# Pairing a minibinder with a MaoC-like domain

An exposed β-strand edge poses a chemical problem: its backbone groups must trade water for well-aligned hydrogen bonds, while the side chains around it need partners of their own. On this target, a MaoC-like domain-containing protein from Alphaproteobacteria, the strand lay among nonpolar side chains and charged loops. All structures and outcomes here were computed rather than measured, so the predicted effects on binding may be mistaken.

Target: MHARGPSVPSRARHLRAQQGRAGERRRQGDAGSLADKAPPVVAGGAACPAAAMQTRYFEDFTVGERIPTYSRTITEGEIAQFCSFVGYHVPLFIDEEYARKTPYGGRIAPSSLIMSVSTGMTESLFRYNMVALVAVERGRFHRPLKPGDTIRTEVLVIDKKDSRQADRGIVTFRDQVFNQREEMIFEIDKIALIKRRPEPGAG

Starting binder, 72 residues: MKKSLEIIFTKYEKDDDGNDYEFRIRAVDDKGDIDEDNAFPGDFIFMAKNFNDAIKEFKKQGYDVTVTYKDN

In silico complex, binder last:
């Protein structure tokens, strides 16, 4: 509990060092053709993460379902604003000269920012229908989030069960947060009471 | 009625970024089961700067908070 071994900062598996080397000469003679890096084909714009994030009743979740969120870049300005907002003036988060001397090599985001932002990215799934959060489990921070990183959250529905009250059910969500290198930075299970679809009037 | 939160930190042997705990927070009833009737104020944990401040806020809201540290 008390002693952690000295941490070497998690070196994300691979920096993109090849990017800097491979392109140096050609970029000057080439105006940078954007067509060379066509984005992946997405089947219908409506089938993208925005459509998957529509609000849902208890019945609309299926165990085993994997629901991606949109991607979001976390800027150094956002980190500074978060720290000011919550009063979290820790040099590792706000002082680059101090942070550069740590094993992290620069500022990182507070873990609380990662939790807050990743949770906000899932809000539309249960907008209006979340009754309560009754537990969080298996919360674990795997890697630091650095200024400029882009994250996305994947929501896995891992369990559903009846609640004691008939107008709601219990859903267990596993949120997994990945950076732009597909490395998991944070995961957490959320156990939530979600409204059931209201019964139609008597027919 | 009494509102209780159970918080458990489980130590892991290694962590690439220096974080070596898994955490769990449950609203619990008098049998130790998840308490469906007492909403866990999750927004404080997501907006608190750290767990110590979150625990202070939970206690201010009338929760009886139990914290346990475990080895993995």
């Amino acid at each position: 509990m008390h002693a952690r071994g000295p941490s070497v900062p998690s070196r994300a598996r691979h920096l993109r060092a090849q990017q800097g080397r491979a392109g140096e000469r050609r970029r000057q003679g080439d105006a940078g053709s954007l067509a060379d890096k066509a984005p992946p084909v997405v089947a219908g714009g409506a089938a993208c993460p925005a459509a998957a994030m529509q609000t849902r009743y208890f019945e609309d979740f299926t165990v085993g379902e994997r629901i991606p969120t949109y991607s979001r870049t976390i800027t150094e300005g956002e980190i500074a604003q978060f720290c000011s907002f919550v009063g979290y003036h820790v040099p590792l988060f706000i002082d680059e000269e101090y942070a550069r001397k740590t094993p992290y090599g620069g500022r990182i985001a507070p873990s609380s920012l990662i939790m807050s932002v990743s949770t906000g990215m899932t809000e539309s799934l249960f907008r209006y229908n979340m009754v309560a959060l009754v537990a969080v489990e298996r919360g674990r921070f795997h890697r630091p989030l650095k200024p400029g990183d882009t994250i996305r959250t994947e929501v896995l529905v891992i369990d559903k069960k009846d609640s004691r009250q008939a107008d709601r059910g219990i859903v267990t969500f596993r949120d997994q947060v990945f950076n732009q290198r597909e490395e998991m930075i944070f995961e957490i299970d959320k156990i939530a009471l979600i409204k059931r679809r209201p019964e139609p009037g008597a027919g | 009625m009494k509102k209780s939160l159970e918080i458990i930190f489980t130590k892991y042997e290694k962590d690439d970024d220096g974080n070596d705990y898994e955490f769990r927070i449950r609203a619990v009833d008098d049998k130790g089961d998840i308490d469906e009737d007492n909403a866990f104020p999750g927004d404080f944990i997501f907006m608190a700067k750290n767990f110590n401040d979150a625990i202070k806020e939970f206690k201010k809201q009338g929760y009886d908070v139990t914290v346990t540290y475990k080895d993995n």

The binder's second strand paired with the target's backbone from Val134 to Gly139, and its first helix lay against a target helix. Each design was made from, and compared with, the best one so far, called the template.

## 1. Binder position 39

The first design put histidine in place of Ala39, a loop residue resting against target Ala132. The complex was predicted to bind less tightly than the template.

His39 still met target Ala132, but the binder moved, breaking the salt bridge from its Arg26 to target Glu137. The larger ring may have been hard to accommodate.

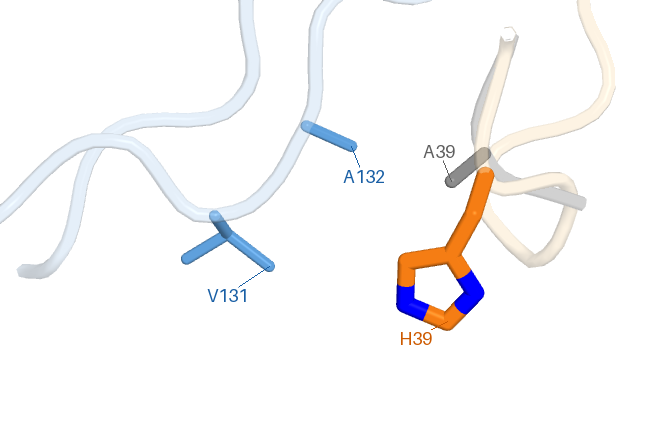
Histidine in place of Ala39 near target Val131 and Ala132, with the old binder laid onto the new pose (old side chain gray, new orange, target blue). Here and below, any dashes link polar atoms that lie close in one sampled model; the text follows the consensus of the predictions, so the two can differ.

## 2. Binder positions 23 and 47

Alanine went in place of Phe23 and glutamine in place of Met47. Phe23, on the pairing strand, had nestled among target Met115, Val136, Gly139, Phe141, Phe186 and Ile188; Met47 had touched target Phe85. The modelled bond with the target was far weaker than the template's.

No reliable binding arrangement emerged. Emptying the nonpolar pocket around Phe23 was the likeliest cause, although the two mutations were not separated.

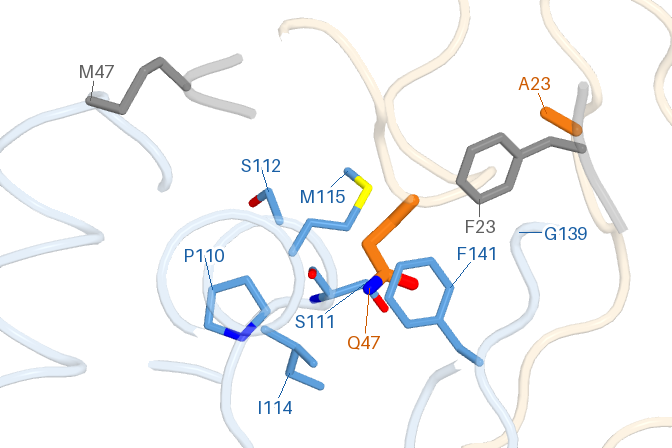
Alanine in place of Phe23 and glutamine in place of Met47, laid onto the earlier pose near target Ser112, Met115 and Phe141.

## 3. Binder position 19

Tyrosine went in place of Asn19, a strand residue lying against target Phe141. Carrying it, the complex appeared more stable in the model, and this design became the template.

Tyr19 only grazed target Arg13. The binder resettled, bringing its Ile45 against target Val136 and drawing its Met47 off target Phe85. Any benefit was probably indirect, since the new ring's own contact explained little.

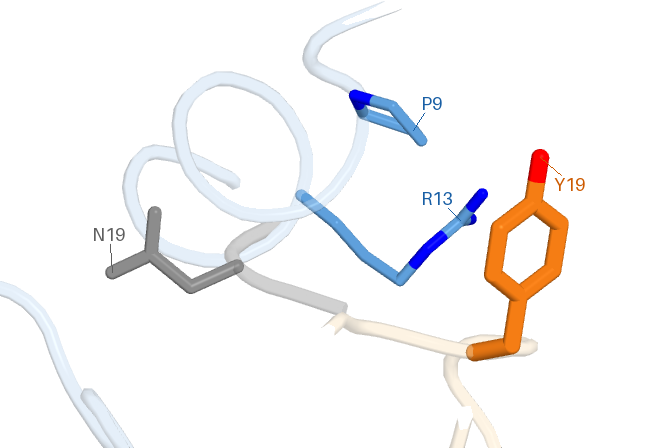
Tyrosine in place of Asn19 near target Pro9 and Arg13, with the old binder laid onto the new pose.

## 4. Binder positions 50 and 54

This design had aspartate in place of Asn50, which had brushed target Met1 and Tyr88, and phenylalanine in place of Ala54, a second-helix residue without lasting target contact. The binder's predicted hold was looser.

Neither new residue engaged the target steadily. Binder Ala27 lost its backbone hydrogen bond to target Val134, suggesting that changes outside the pairing strand could disturb it.

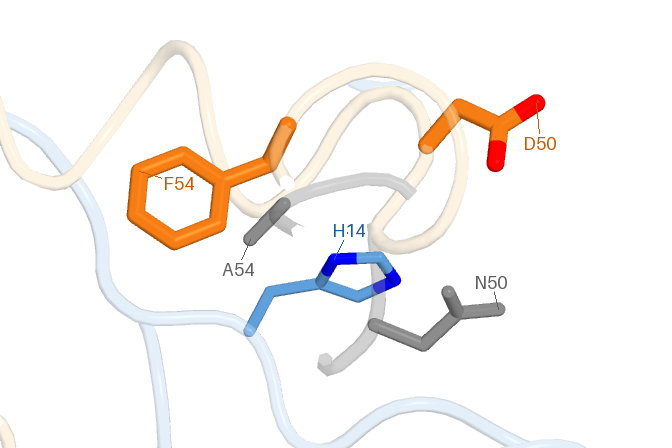
Aspartate in place of Asn50 and phenylalanine in place of Ala54, with target His14 drawn and the old binder laid onto the new pose.

## 5. Binder positions 51 and 54

Threonine went in place of Phe51, which had leaned on target Met1 and His2, and methionine in place of the noncontacting Ala54. Predicted affinity was compromised.

Neither replacement made a lasting contact, and binder Arg26 lost its salt bridge to target Glu137. Either the missing ring or the added bulk at position 54 could have been responsible.

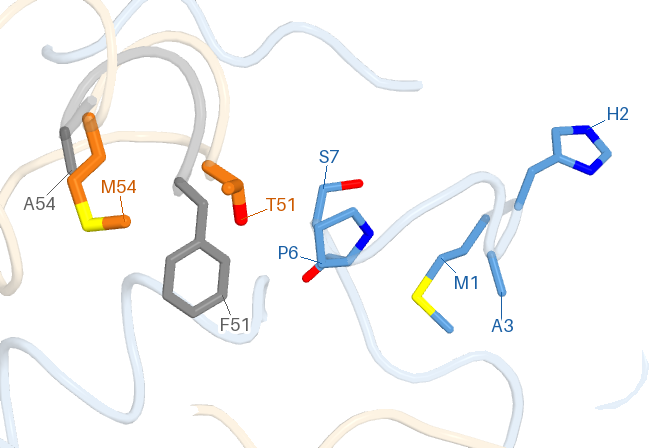
Threonine in place of Phe51 and methionine in place of Ala54, near target Met1, His2 and Ala3.

## 6. Binder positions 51 and 54 again

Methionine in place of Ala54 was now paired with leucine in place of Phe51, the neighbor of target Met1 and His2. This complex was predicted to bind far less tightly than the template.

Leu51 just reached target Arg4, and Met54 stayed clear. Backbone hydrogen bonds from binder Ala27 and Phe40 to target Val134 and Leu133 disappeared. Since leucine fared worse than threonine alongside the same methionine, nonpolar character alone seemed insufficient at position 51.

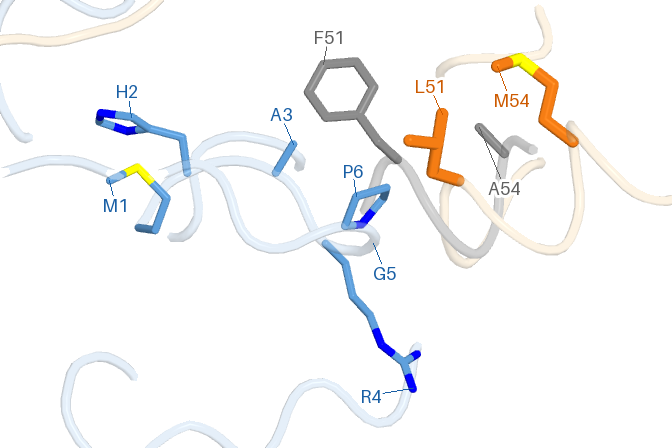
Leucine in place of Phe51 and methionine in place of Ala54, near target Met1, His2 and Arg4.

## 7. Binder position 24

Glutamate went in place of Arg24, a strand residue lying against target Glu137. The computed bond was about as strong as in the template, which was retained.

Glu24 stayed against target Glu137 despite their like charges, and binder Ile45 gained contact with target Met115. Arg24 had formed no salt bridge there, which may explain why reversing its charge mattered little.

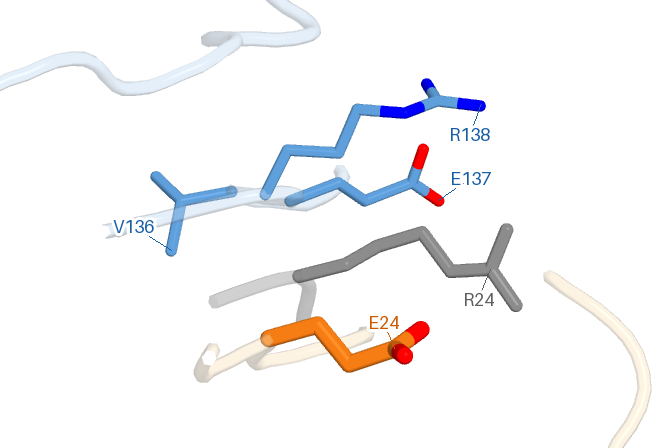
Glutamate in place of Arg24, beside target Val136, Glu137 and Arg138.

## 8. Binder positions 21 and 51

Histidine went in place of both Tyr21, which had skimmed target Gly139, and Phe51, which had rested on target Met1 and His2. The modelled complex appeared less stable.

His21 lightly touched target Gly139 and Arg140, His51 found no steady partner, and binder Phe46 slipped off target Leu133. The smaller, more polar rings may have supported the binder less well, though neither was tested alone.

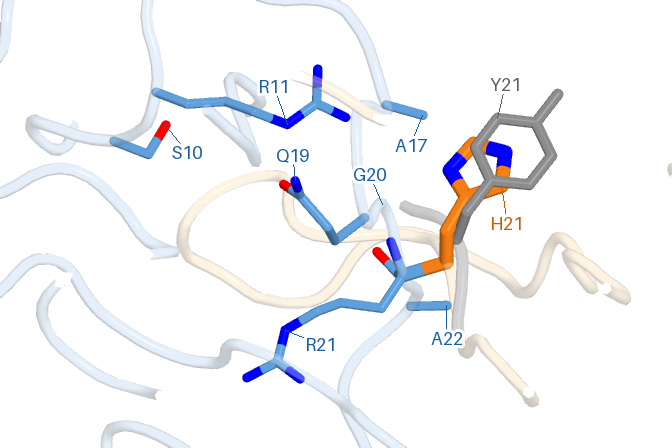
Histidine in place of Tyr21, with target Ser10, Arg11 and Gln19 among the residues drawn.

## 9. Binder positions 20 and 52

Glutamate went in place of Asp20 and valine in place of Asn52. Both originals had made only glancing contacts, Asp20 with target Arg13, His14 and Phe141, and Asn52 with target His2. The predicted hold was far looser.

Neither replacement kept a steady contact. Salt bridges formed elsewhere, but binder Phe23 left target Phe186 and binder Ala27 lost its backbone bond to target Val134. The added charge pairs apparently could not offset poorer seating of the strand.

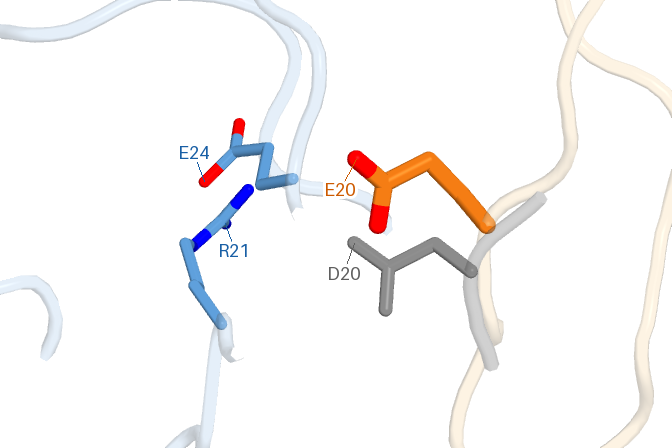
Glutamate in place of Asp20, with target Arg21 and Glu24 drawn and the old binder laid onto the new pose.

## 10. Binder position 46

Asparagine went in place of Phe46. This first-helix residue had pressed against target Met115, Thr119, Leu133 and Lys190, with its backbone hydrogen-bonded to target Ser116. Predicted affinity was severely compromised.

The model could no longer place the binder with confidence. A small polar amide probably could not cover the largely nonpolar surface that the ring had buried.

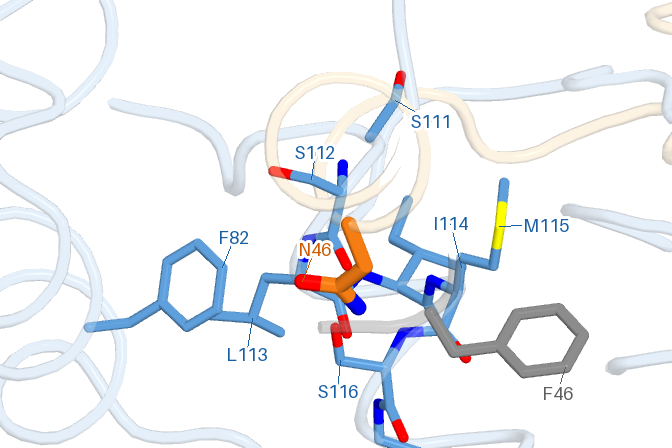
Asparagine in place of Phe46, laid onto the earlier pose near target Ser112, Met115 and Ser116.

## 11. Binder positions 22 and 46

Serine went in place of Glu22, the salt-bridge partner of target Arg140, and leucine in place of Phe46, the ring between target Met115 and Leu133. The complex was predicted to bind less tightly than the template.

Ser22 touched target Arg138 and Arg140 without a salt bridge. Leu46 met target Ser116 and Thr119 but missed Met115, Leu133 and Lys190. It plausibly filled part of the ring's space, though the lost charge pair may also have cost something.

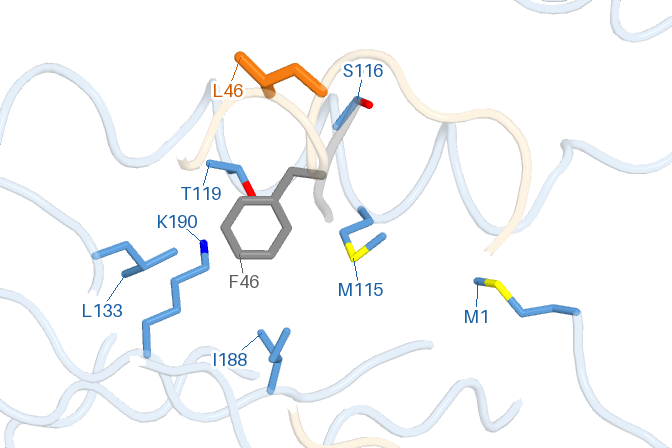
Leucine in place of Phe46, among target Met115, Ser116, Thr119 and Leu133.

## 12. Binder positions 24 and 44

Glutamate in place of Arg24, the neighbor of target Glu137, was combined with isoleucine in place of Phe44, a first-helix residue without steady target contact. The computed bond was stronger, and both mutations entered the template.

Glu24 again sat beside target Glu137, and Ile44 stayed off the target. Binder Asp20 gained a salt bridge to target Arg140, while binder Ala27 and Ile45 settled against target Val134 and Met115. Because Glu24 alone had been neutral, the gain probably came from Ile44 or the combination, perhaps through altered packing within the binder.

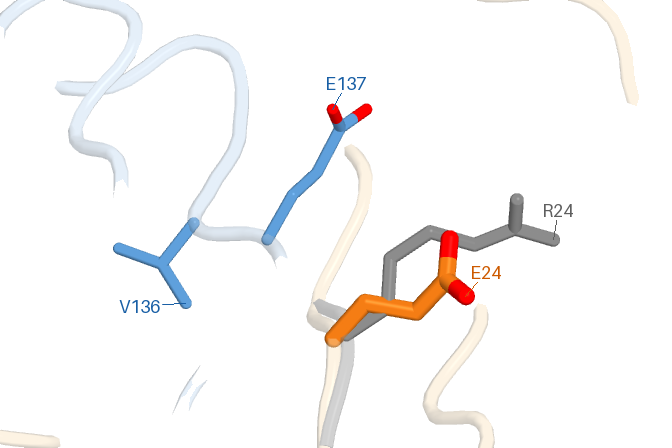
Glutamate in place of Arg24, beside target Val136 and Glu137.

## 13. Binder position 37

Glutamate went in place of Asp37, a loop residue salt-bridged to target Arg164. The modelled complex appeared about as stable as the template, so the mutation was not kept.

Glu37 made only slight contact with target Arg164, and binder Asp20 lost its bridge to target Arg140. Such charge pairs may contribute little when water competes for them.

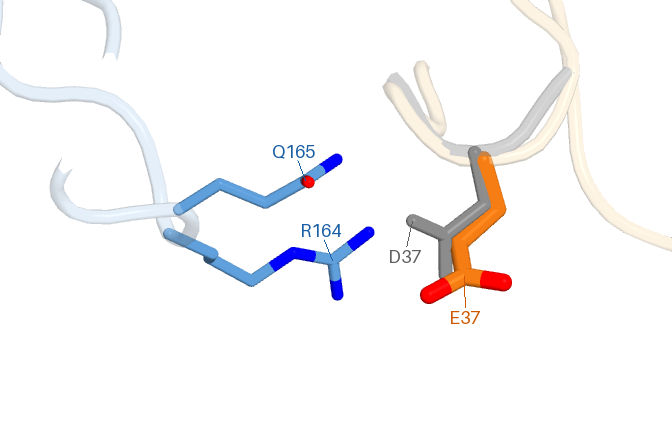
Glutamate in place of Asp37, near target Arg164 and Gln165.

## 14. Binder positions 36 and 40

Arginine went in place of Glu36, which had hydrogen-bonded to target Ser163 and the backbone of target Arg164. Methionine went in place of Phe40, which had covered target Leu133 through Ala135. The predicted hold was far looser.

Met40 preserved those contacts and the backbone bond to target Leu133. Arg36 lost the hydrogen bonds and approached the like charge of target Lys161, making it the likelier, though unproven, culprit.

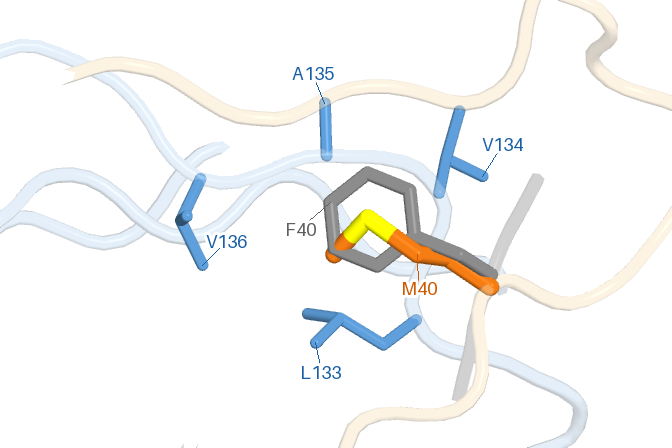
Methionine in place of Phe40, along target Leu133, Val134, Ala135 and Val136.

## 15. Binder positions 36 and 51

Alanine went in place of Glu36, the hydrogen-bond partner of target Ser163 and Arg164, and asparagine in place of Phe51, which in this template lay against target Arg11. Predicted affinity was compromised.

Ala36 touched target Leu193 but could not replace the hydrogen bonds, and Asn51 merely brushed target Met1. Either loss could account for the result.

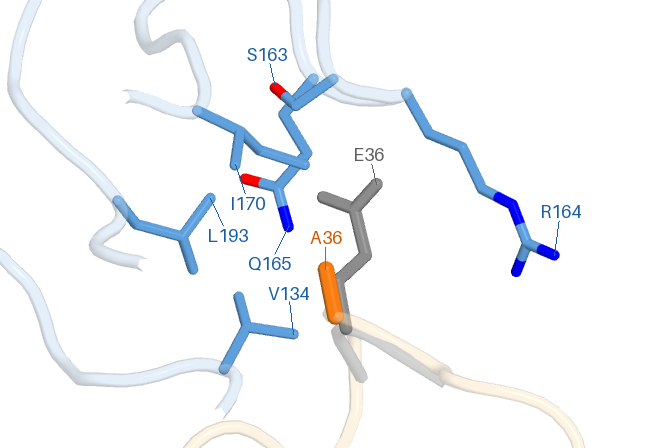
Alanine in place of Glu36, near target Ser163, Arg164 and Leu193.

## What this target wants from a binder

The best design was that of step 12, carrying Tyr19, Glu24 and Ile44. It was predicted to bind far more tightly than the starting binder, with a confidently modelled interface.

Final binder: MKKSLEIIFTKYEKDDDGYDYEFEIRAVDDKGDIDEDNAFPGDIIFMAKNFNDAIKEFKKQGYDVTVTYKDN

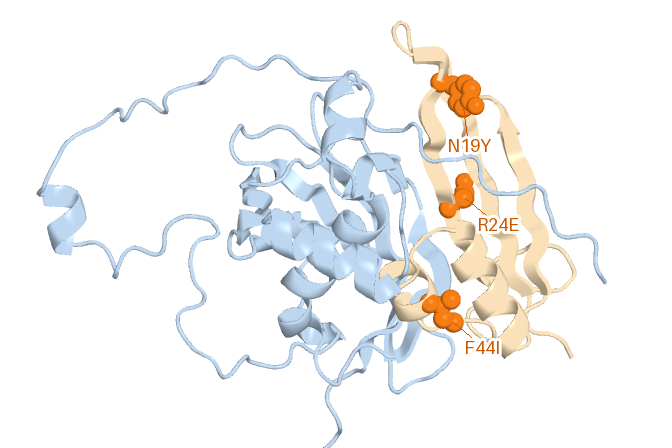
The final complex, target pale blue and binder pale orange, with side chains that differ from the start as orange spheres.

The predictions favored intact backbone pairing from binder positions 23, 25, 27 and 40 to the target's strand edge, supported by large nonpolar rings. Binder Phe46, against target Met115 and Leu133, had the most direct evidence. Binder Phe23, in the pocket beside target Phe141, appeared similarly important but was never changed alone.

They also favored a hydrogen-bond acceptor such as glutamate at binder position 36, facing target Ser163 and Arg164, and phenylalanine at 51, though both were changed only in pairs. Positions 24 and 37 tolerated the substitutions tried, while the gains that accompanied Tyr19 and Ile44 seemed indirect.

The predictions argued against small or polar replacements for the anchoring rings, positive charge at binder position 36, histidine at 39, and extra salt bridges gained at the expense of strand pairing.